Engineer: The target is the DNA binding domain of a gammaproteobacterial 6-O-methylguanine DNA methyltransferase: MVAVELKQMIWQIVALIPEGKVATYGQVAKLCGYPGYARYVGQTLKQLPKDTLLPWHRVINAKGKIAFPVNTQAFQSQAMRLHDEGVKVIAGSISLKQYAWDGIVSEP

The starting design is a 79-residue minibinder: QYMRALERAARLVNKYARRGDKRQVRAIRELVLAAPEEGAEDEIERLLREVDPEDREELREIVEVQREFWRRRAAERAQ

Backbone model:
Amino acid sequence: MVAVELKQMIWQIVALIPEGKVATYGQVAKLCGYPGYARYVGQTLKQLPKDTLLPWHRVINAKGKIAFPVNTQAFQSQAMRLHDEGVKVIAGSISLKQYAWDGIVSEP
Amino acid sequence: QYMRALERAARLVNKYARRGDKRQVRAIRELVLAAPEEGAEDEIERLLREVDPEDREELREIVEVQREFWRRRAAERAQ
Repeated sequence: MVAVELKQMIWQIVALIPEGKVATYGQVAKLCGYPGYARYVGQTLKQLPKDTLLPWHRVINAKGKIAFPVNTQAFQSQAMRLHDEGVKVIAGSISLKQYAWDGIVSEP
Repeated sequence: QYMRALERAARLVNKYARRGDKRQVRAIRELVLAAPEEGAEDEIERLLREVDPEDREELREIVEVQREFWRRRAAERAQ
């Protein structure tokens, strides 16, 4: 399906991130078959309805940081949601070594 | 509808992840990823047997919502 909706594919991948784990925008894009589309993943997740139960808060940037500016409500909401799931957030940073989702890619 | 079905799948992923049940988390992942593919009916049935019996009907419903969406998209493009 060449005209497959990338947005729906992003939603599918994000829905599969388990509580207590995180993935990067680039990892989500790669799993959708579109490596290099990390920015589009971020834009797609920003467009989710405010009442969504999809775990957009589990997606962070490649440096292990929340992508929103620290002085925004979006930053505080994401940090709080991650804290509620047992993911330690220190100054906007999350340890990818400790919290990265391992069930996405079976890399040799 | 489509997004709401994925929210239900996310709940089940969290359920099995909290138990440390990596096999079933993988099975749910494979089900969600197989749902858009035509001809995946046998694969879907096989994967459903890998999850807890109590959750199979809910996962079947989730997958069917996904498959109906992709069928409608295919029909729209054919018009």

Where does it sit?

Analyst: Binder helices 1, 2 and 4 lie against the target helix running through Glu5, Gln8, Trp11, Gln12, Ala15 and Leu16. Binder helix 1 also reaches the target's Arg58 and its loops around Glu19 and Leu53. All structures and binding outcomes here are computed, and none has been measured.

Engineer: Take E7W/V32N/W70V. Binder Glu7 hydrogen-bonds to target Thr52 and the Leu53 backbone, and rests on Leu53 and Leu54. Val32 touches target Gln12 and Leu16, and Trp70 target Glu5 and Gln8. How would this mutant change the interaction?

Analyst: It is predicted to weaken it greatly. No reliable bound arrangement emerges. Three helices are altered at once, so no single change can be blamed.

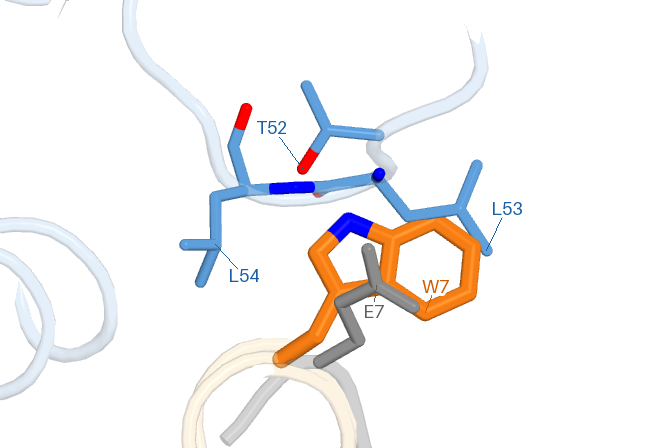
E7W overlaid on the earlier pose near target Thr52, Leu53 and Leu54, with the old side chain gray, the new one orange and target residues blue. These views use one predicted model apiece and draw its polar contacts as dashes; the description keeps to bonds found in a majority of the models.

Engineer: Binder Asn14 hydrogen-bonds to target Arg58 and the Glu19 backbone. Which way does N14E shift affinity?

Analyst: Neither way; predicted affinity is about the same. Glu14 forms a salt bridge with Arg58 but loses the backbone bond and approaches target Glu19 and Glu85. Attraction and repulsion may cancel. The starting design remains the incumbent.

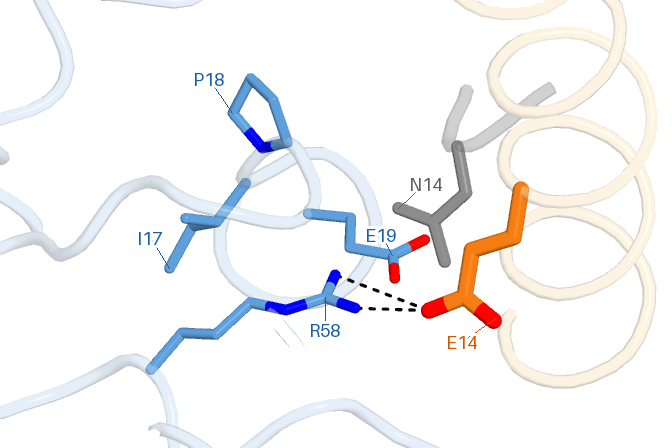
N14E beside target Glu19 and Arg58.

Engineer: Binder Leu6 lies against target Trp11 and Gln12. Characterise the effect of L6A.

Analyst: Very unfavourable in the model. Ala6 keeps only Trp11, and binder Met3 loses target Leu54. A methyl group probably leaves too much of this space unfilled.

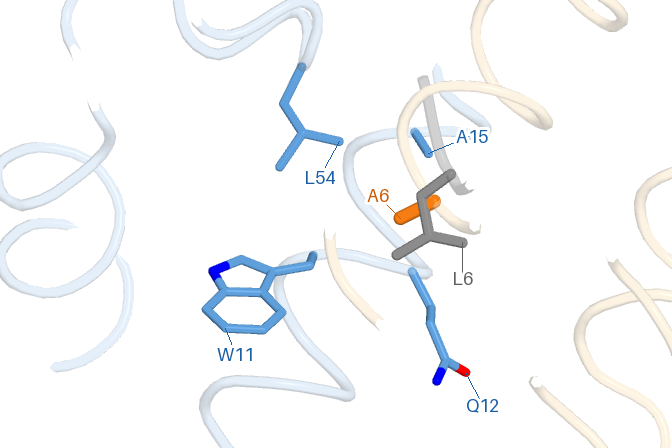
L6A beside target Trp11 and Gln12.

Engineer: Binder Val13, Val32 and Leu33 all touch target Leu16, with Val13 also on Pro18 and Val32 on Gln12. What would V13W/V32Q/L33V do to the interaction?

Analyst: It is expected to weaken it severely, with no dependable placement on the target. Adding bulk, adding polarity and shortening a side chain together may disrupt the hydrophobic cluster around Leu16.

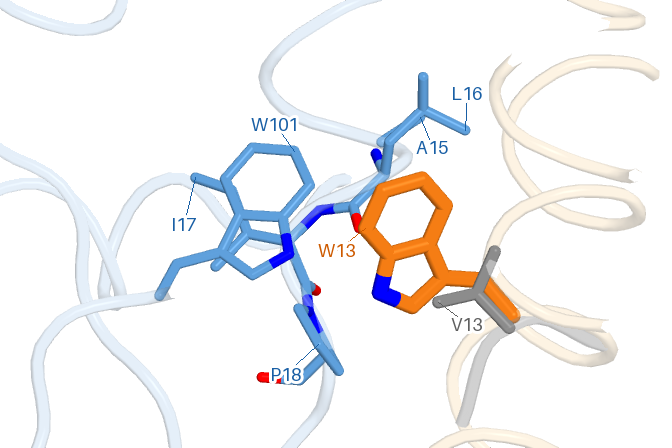
V13W overlaid on the earlier pose near target Leu16 and Pro18.

Engineer: Return to binder Leu6, on target Trp11 and Gln12. Predict the direction for L6Y.

Analyst: Downward; predicted affinity drops. Tyr6 keeps both contacts and hydrogen-bonds to target Gln8, but binder Tyr2 and Gln66 lose their bonds to Gln12. The ring may crowd its neighbours, so leucine seems a better size than either replacement.

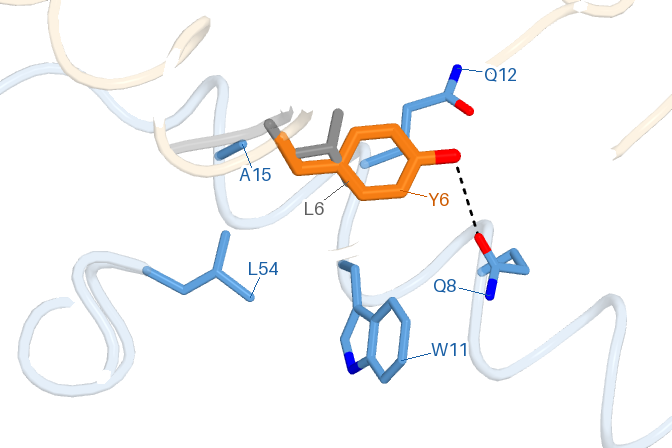
L6Y among target Gln8, Trp11 and Gln12.

Engineer: Binder Glu7 bonds to target Thr52 and the Leu53 backbone, beside two leucines. How does E7I affect binding?

Analyst: Modelled binding suffers badly, and no convincing complex forms. Isoleucine might suit the leucines, but its side chain cannot hydrogen-bond. Those bonds probably anchor helix 1 to this loop.

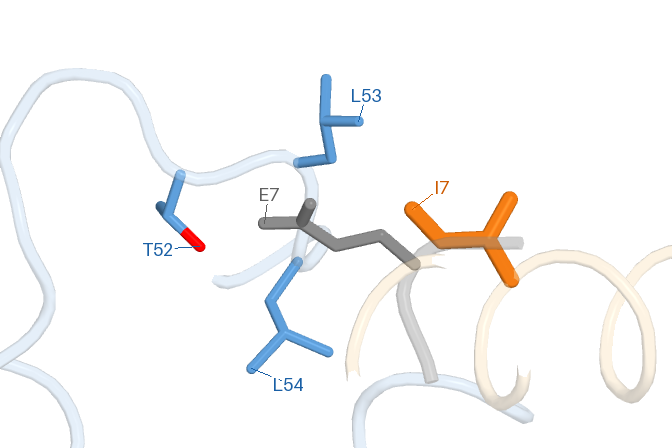
E7I near target Thr52, Leu53 and Leu54.

Engineer: Binder Ala10 sits against target Ala15. How would A10S change the interaction?

Analyst: It is predicted to strengthen it greatly, and this mutant becomes the incumbent. Ser10 simply touches Ala15 as before, so the contacts don't explain the gain. A small hydroxyl may suit the nearby polar groups.

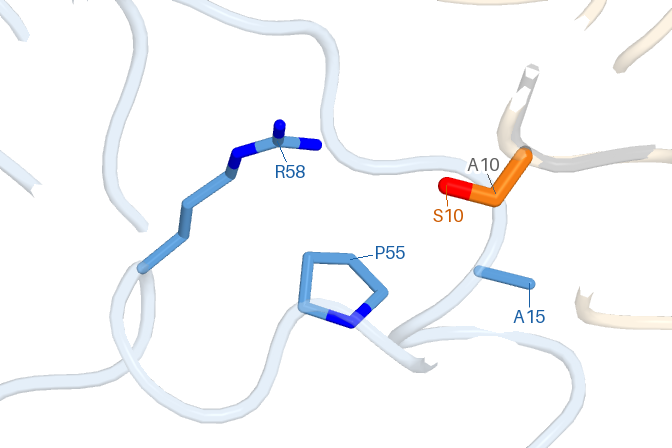
A10S near target Ala15, Pro55 and Arg58.

Engineer: In this incumbent, binder Glu7 still holds the target's Thr52 to Leu54 loop. Where does E7W alone move affinity?

Analyst: Sharply downward, by prediction. Trp7 touches only Leu53 and loses both hydrogen bonds. Binder Ser10 gains a bond to the target's Ala15 backbone, but Tyr2, Met3 and Val13 each shed packing. As with isoleucine, hydrophobic bulk seems a poor substitute for the carboxylate.

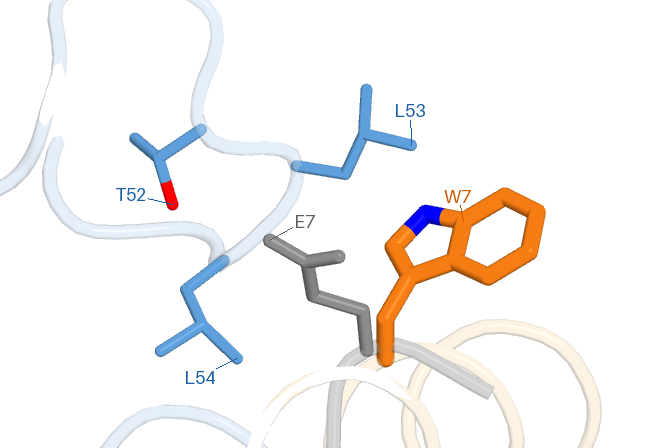
E7W beside target Thr52, Leu53 and Leu54.

Engineer: Binder Phe69 rests on target Gln8. Characterise F69H.

Analyst: Unfavourable: computed binding suffers. His69 trades that packing for a hydrogen bond to Gln8, and binder Met3 loses target Pro49. A bond that competes with water may be worth less than the nonpolar cover it replaces.

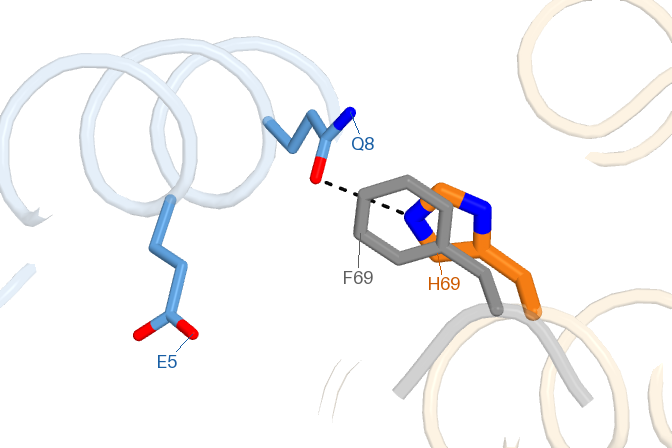
F69H near target Glu5 and Gln8.

Engineer: Binder Val13 covers target Leu16 and Pro18, while Asn14 bonds to target Arg58 and the Glu19 backbone. What would V13I/N14D do?

Analyst: It would strengthen the modelled interaction, giving a new incumbent. Ile13 meets the same residues with an extra carbon. Asp14 forms a salt bridge with Arg58 and, unlike the longer glutamate, keeps the backbone bond, despite Glu19's nearby negative charge. Either change, or both, could be responsible.

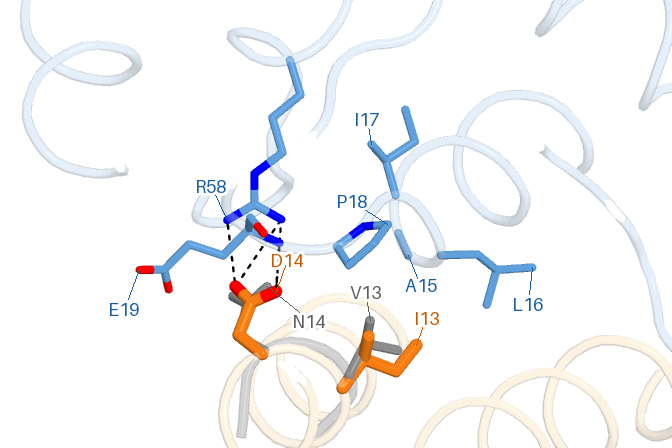
V13I/N14D beside target Leu16, Pro18, Glu19 and Arg58.

Engineer: Binder Met3 now touches target Trp11, Leu48, Pro49 and Leu54. Phe69 lies on target Gln8, and Arg77 pairs with target Glu5. Predict the shift for M3F/F69W/R77Y.

Analyst: Downward; affinity is expected to fall. Phe3 adds target Thr52 to its contacts, Trp69 stays on Gln8, and Tyr77 replaces the salt bridge with a hydrogen bond and packing. The lost charge pair or the bulkier rings could be the cost.

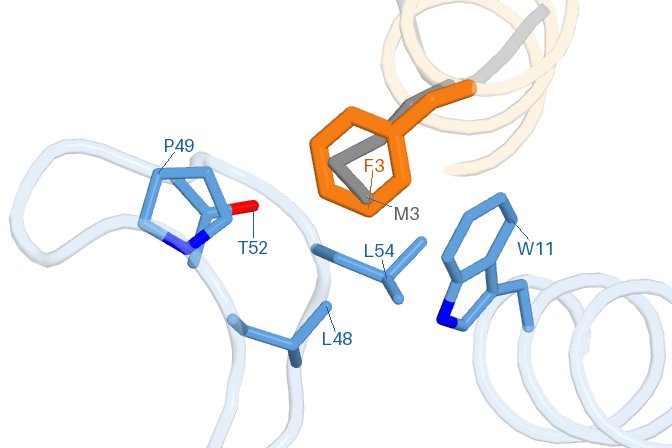
M3F among target Trp11, Leu48, Pro49, Thr52 and Leu54.

Engineer: Binder Val65, in helix 4, makes no lasting contact with the target. What is the effect of V65I?

Analyst: Neutral: predicted binding is essentially unaltered, and the incumbent stays. Ile65 doesn't engage the target either, which probably explains it.

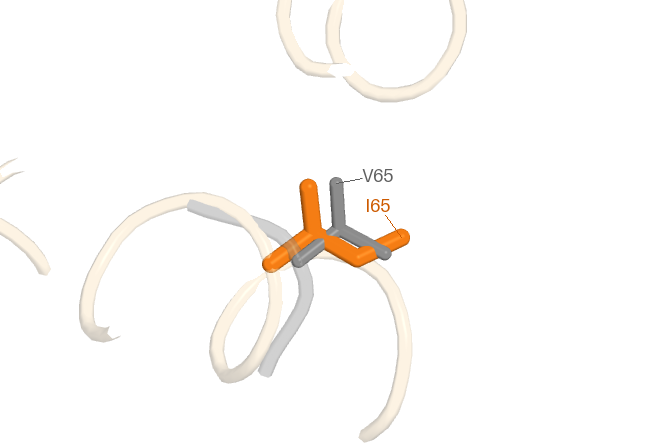
V65I, with no target residue near enough to draw.

Engineer: Binder Ser10 touches target Ala15, and Phe69 target Gln8. How would S10M/F69N change the interaction?

Analyst: It is predicted to weaken it drastically, leaving no trustworthy pose. Methionine may be too long for the space by Ala15, and asparagine removes the ring from Gln8, but their effects can't be separated.

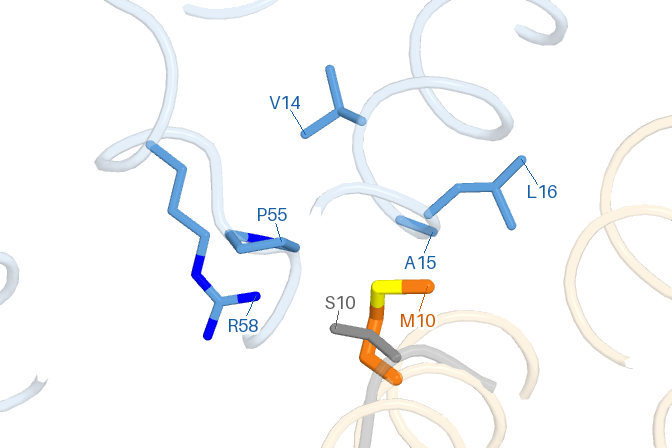
S10M overlaid on the earlier pose near target Ala15, Pro55 and Arg58.

Engineer: Binder Arg29 leans on target Leu16, while Ile28 and Glu43 have no persistent target contact. Which way does I28V/R29Q/E43R shift affinity?

Analyst: Upward; predicted affinity rises, and this is the new incumbent. Gln29 keeps the Leu16 packing and hydrogen-bonds to its backbone. Val28 remains out of contact, and Arg43 grazes target Pro108. Around target Gln12, the binder's Val32 backbone gains a bond while Gln66 loses one. Gln29 is a plausible contributor, though it isn't isolated.

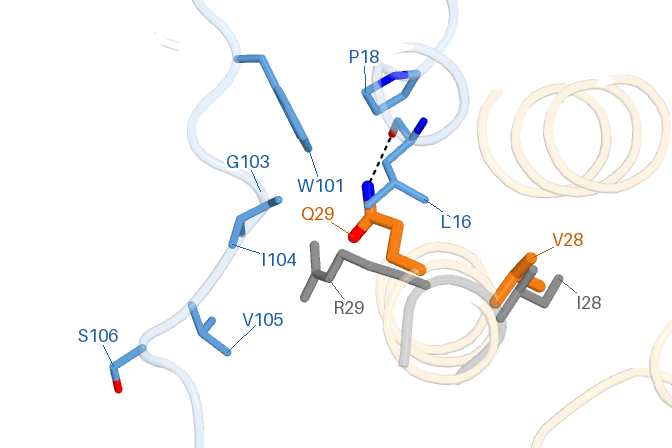
I28V/R29Q near target Leu16, Trp101 and Gly103.

Engineer: Binder Val32 touches target Gln12 and Leu16, and its backbone bonds to Gln12. Characterise V32I.

Analyst: Neutral in the prediction, so it isn't kept. Ile32 touches both residues but lacks the backbone bond. There seems to be room for a slightly larger hydrophobe, with no net benefit.

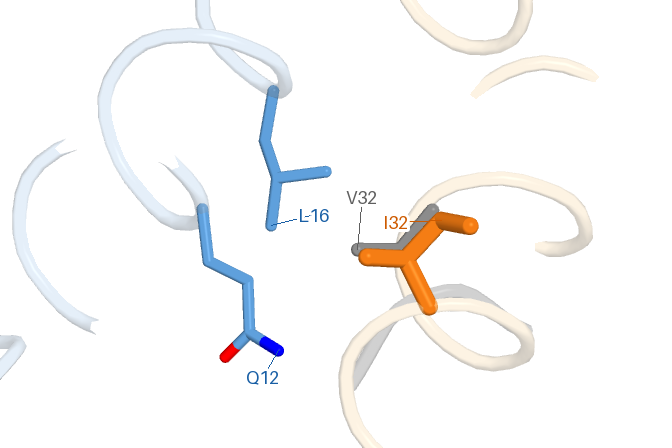
V32I beside target Gln12 and Leu16.

Engineer: Consider Y2F/V32I/R43E. Binder Tyr2 lies on target Gln8 and Trp11 and bonds to the Gln8 backbone. Val32 meets target Gln12 and Leu16, and Arg43 brushes target Pro108. What happens to the interaction?

Analyst: The model suggests little change, so the incumbent stands. Phe2 and Ile32 keep their packing without the hydrogen bonds, Glu43 loses touch, and binder Gln29 picks up target Ile104. Neither the Tyr2 hydroxyl nor Arg43 looks essential, though effects could offset.

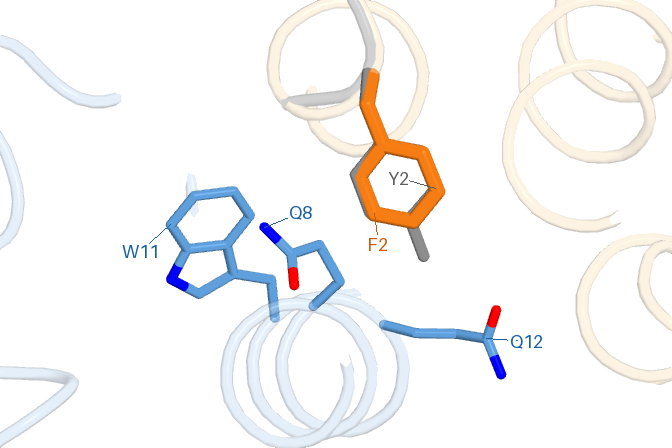
Y2F beside target Gln8, Trp11 and Gln12.

Engineer: Binder Glu7 bonds to target Thr52 and Leu53, Ser10 touches target Ala15, and Arg26 skims target Gly103 and Val105. Predict the direction for E7T/S10V/R26L.

Analyst: Steeply downward for computed affinity. Thr7 only touches Leu53, Val10 stays on Ala15, and Leu26 grazes target Ile104. Binder Met3 also loses target Leu48 and Pro49. Threonine is probably too short to make glutamate's bonds, which fits the other position 7 results, but the accompanying changes may also matter.

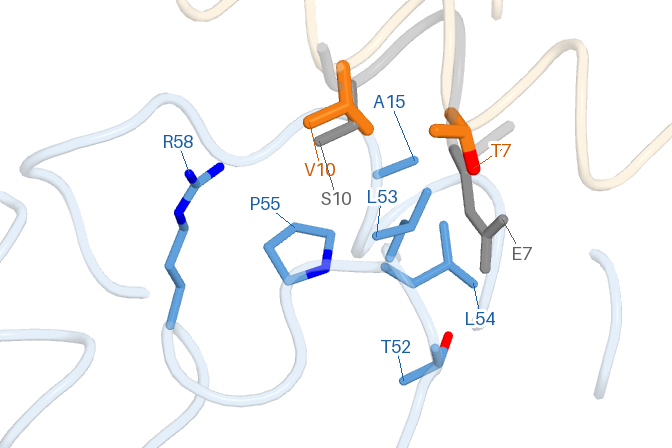
E7T/S10V near target Ala15, Thr52, Leu53 and Leu54.

Engineer: Binder Gln29 touches target Leu16 and bonds to its backbone, while Phe69 covers target Gln8. Characterise Q29N/F69N.

Analyst: Strongly unfavourable by prediction, with no credible docked structure. The shorter Asn29 may not reach that backbone. F69N also appears in the earlier mutant with S10M, so it is suspect, but it is never seen alone.

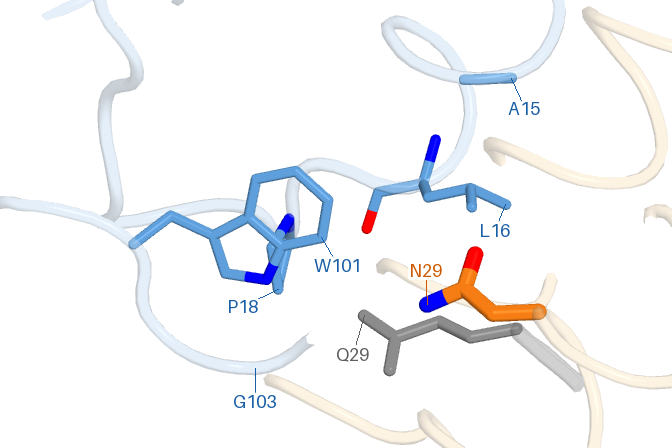
Q29N overlaid on the earlier pose near target Leu16, Trp101 and Gly103.

Engineer: Which design is best overall?

Analyst: The incumbent carrying A10S/V13I/N14D/I28V/R29Q/E43R, which has a confidently modelled interface and is predicted to bind far better than the start: QYMRALERASRLIDKYARRGDKRQVRAVQELVLAAPEEGAEDRIERLLREVDPEDREELREIVEVQREFWRRRAAERAQ

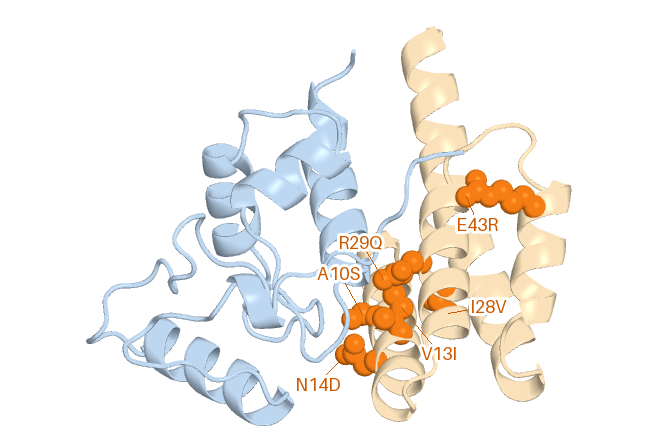
The final complex, with the target pale blue, the binder pale orange and side chains that differ from the start as orange spheres.

Engineer: What does this target want from a binder?

Analyst: The predictions favour a closely fitted helix 1. Binder position 7 wants glutamate, bonding to target Thr52 and the Leu53 backbone. Position 6 wants leucine against target Trp11 and Gln12, and position 10 prefers serine to alanine beside target Ala15. Isoleucine at 13 and aspartate at 14 are favoured as a pair, covering target Leu16 and Pro18 and engaging Arg58.

On helix 2, the best design surrounds target Leu16 with aliphatic residues at 32 and 33 and a backbone-bonding glutamine at 29. On helix 4, it keeps phenylalanine at 69 over target Gln8 and arginines at 73 and 77 paired with target Glu5. Conservative swaps at 2, 32 and 65 appear tolerated.

The predictions argue against removing Glu7's carboxylate, shrinking or enlarging Leu6, and making position 69 polar. Larger residues at 10 and several simultaneous aromatic substitutions also fare poorly, though only in combinations. An added hydrogen bond is not enough when it comes at the expense of fit.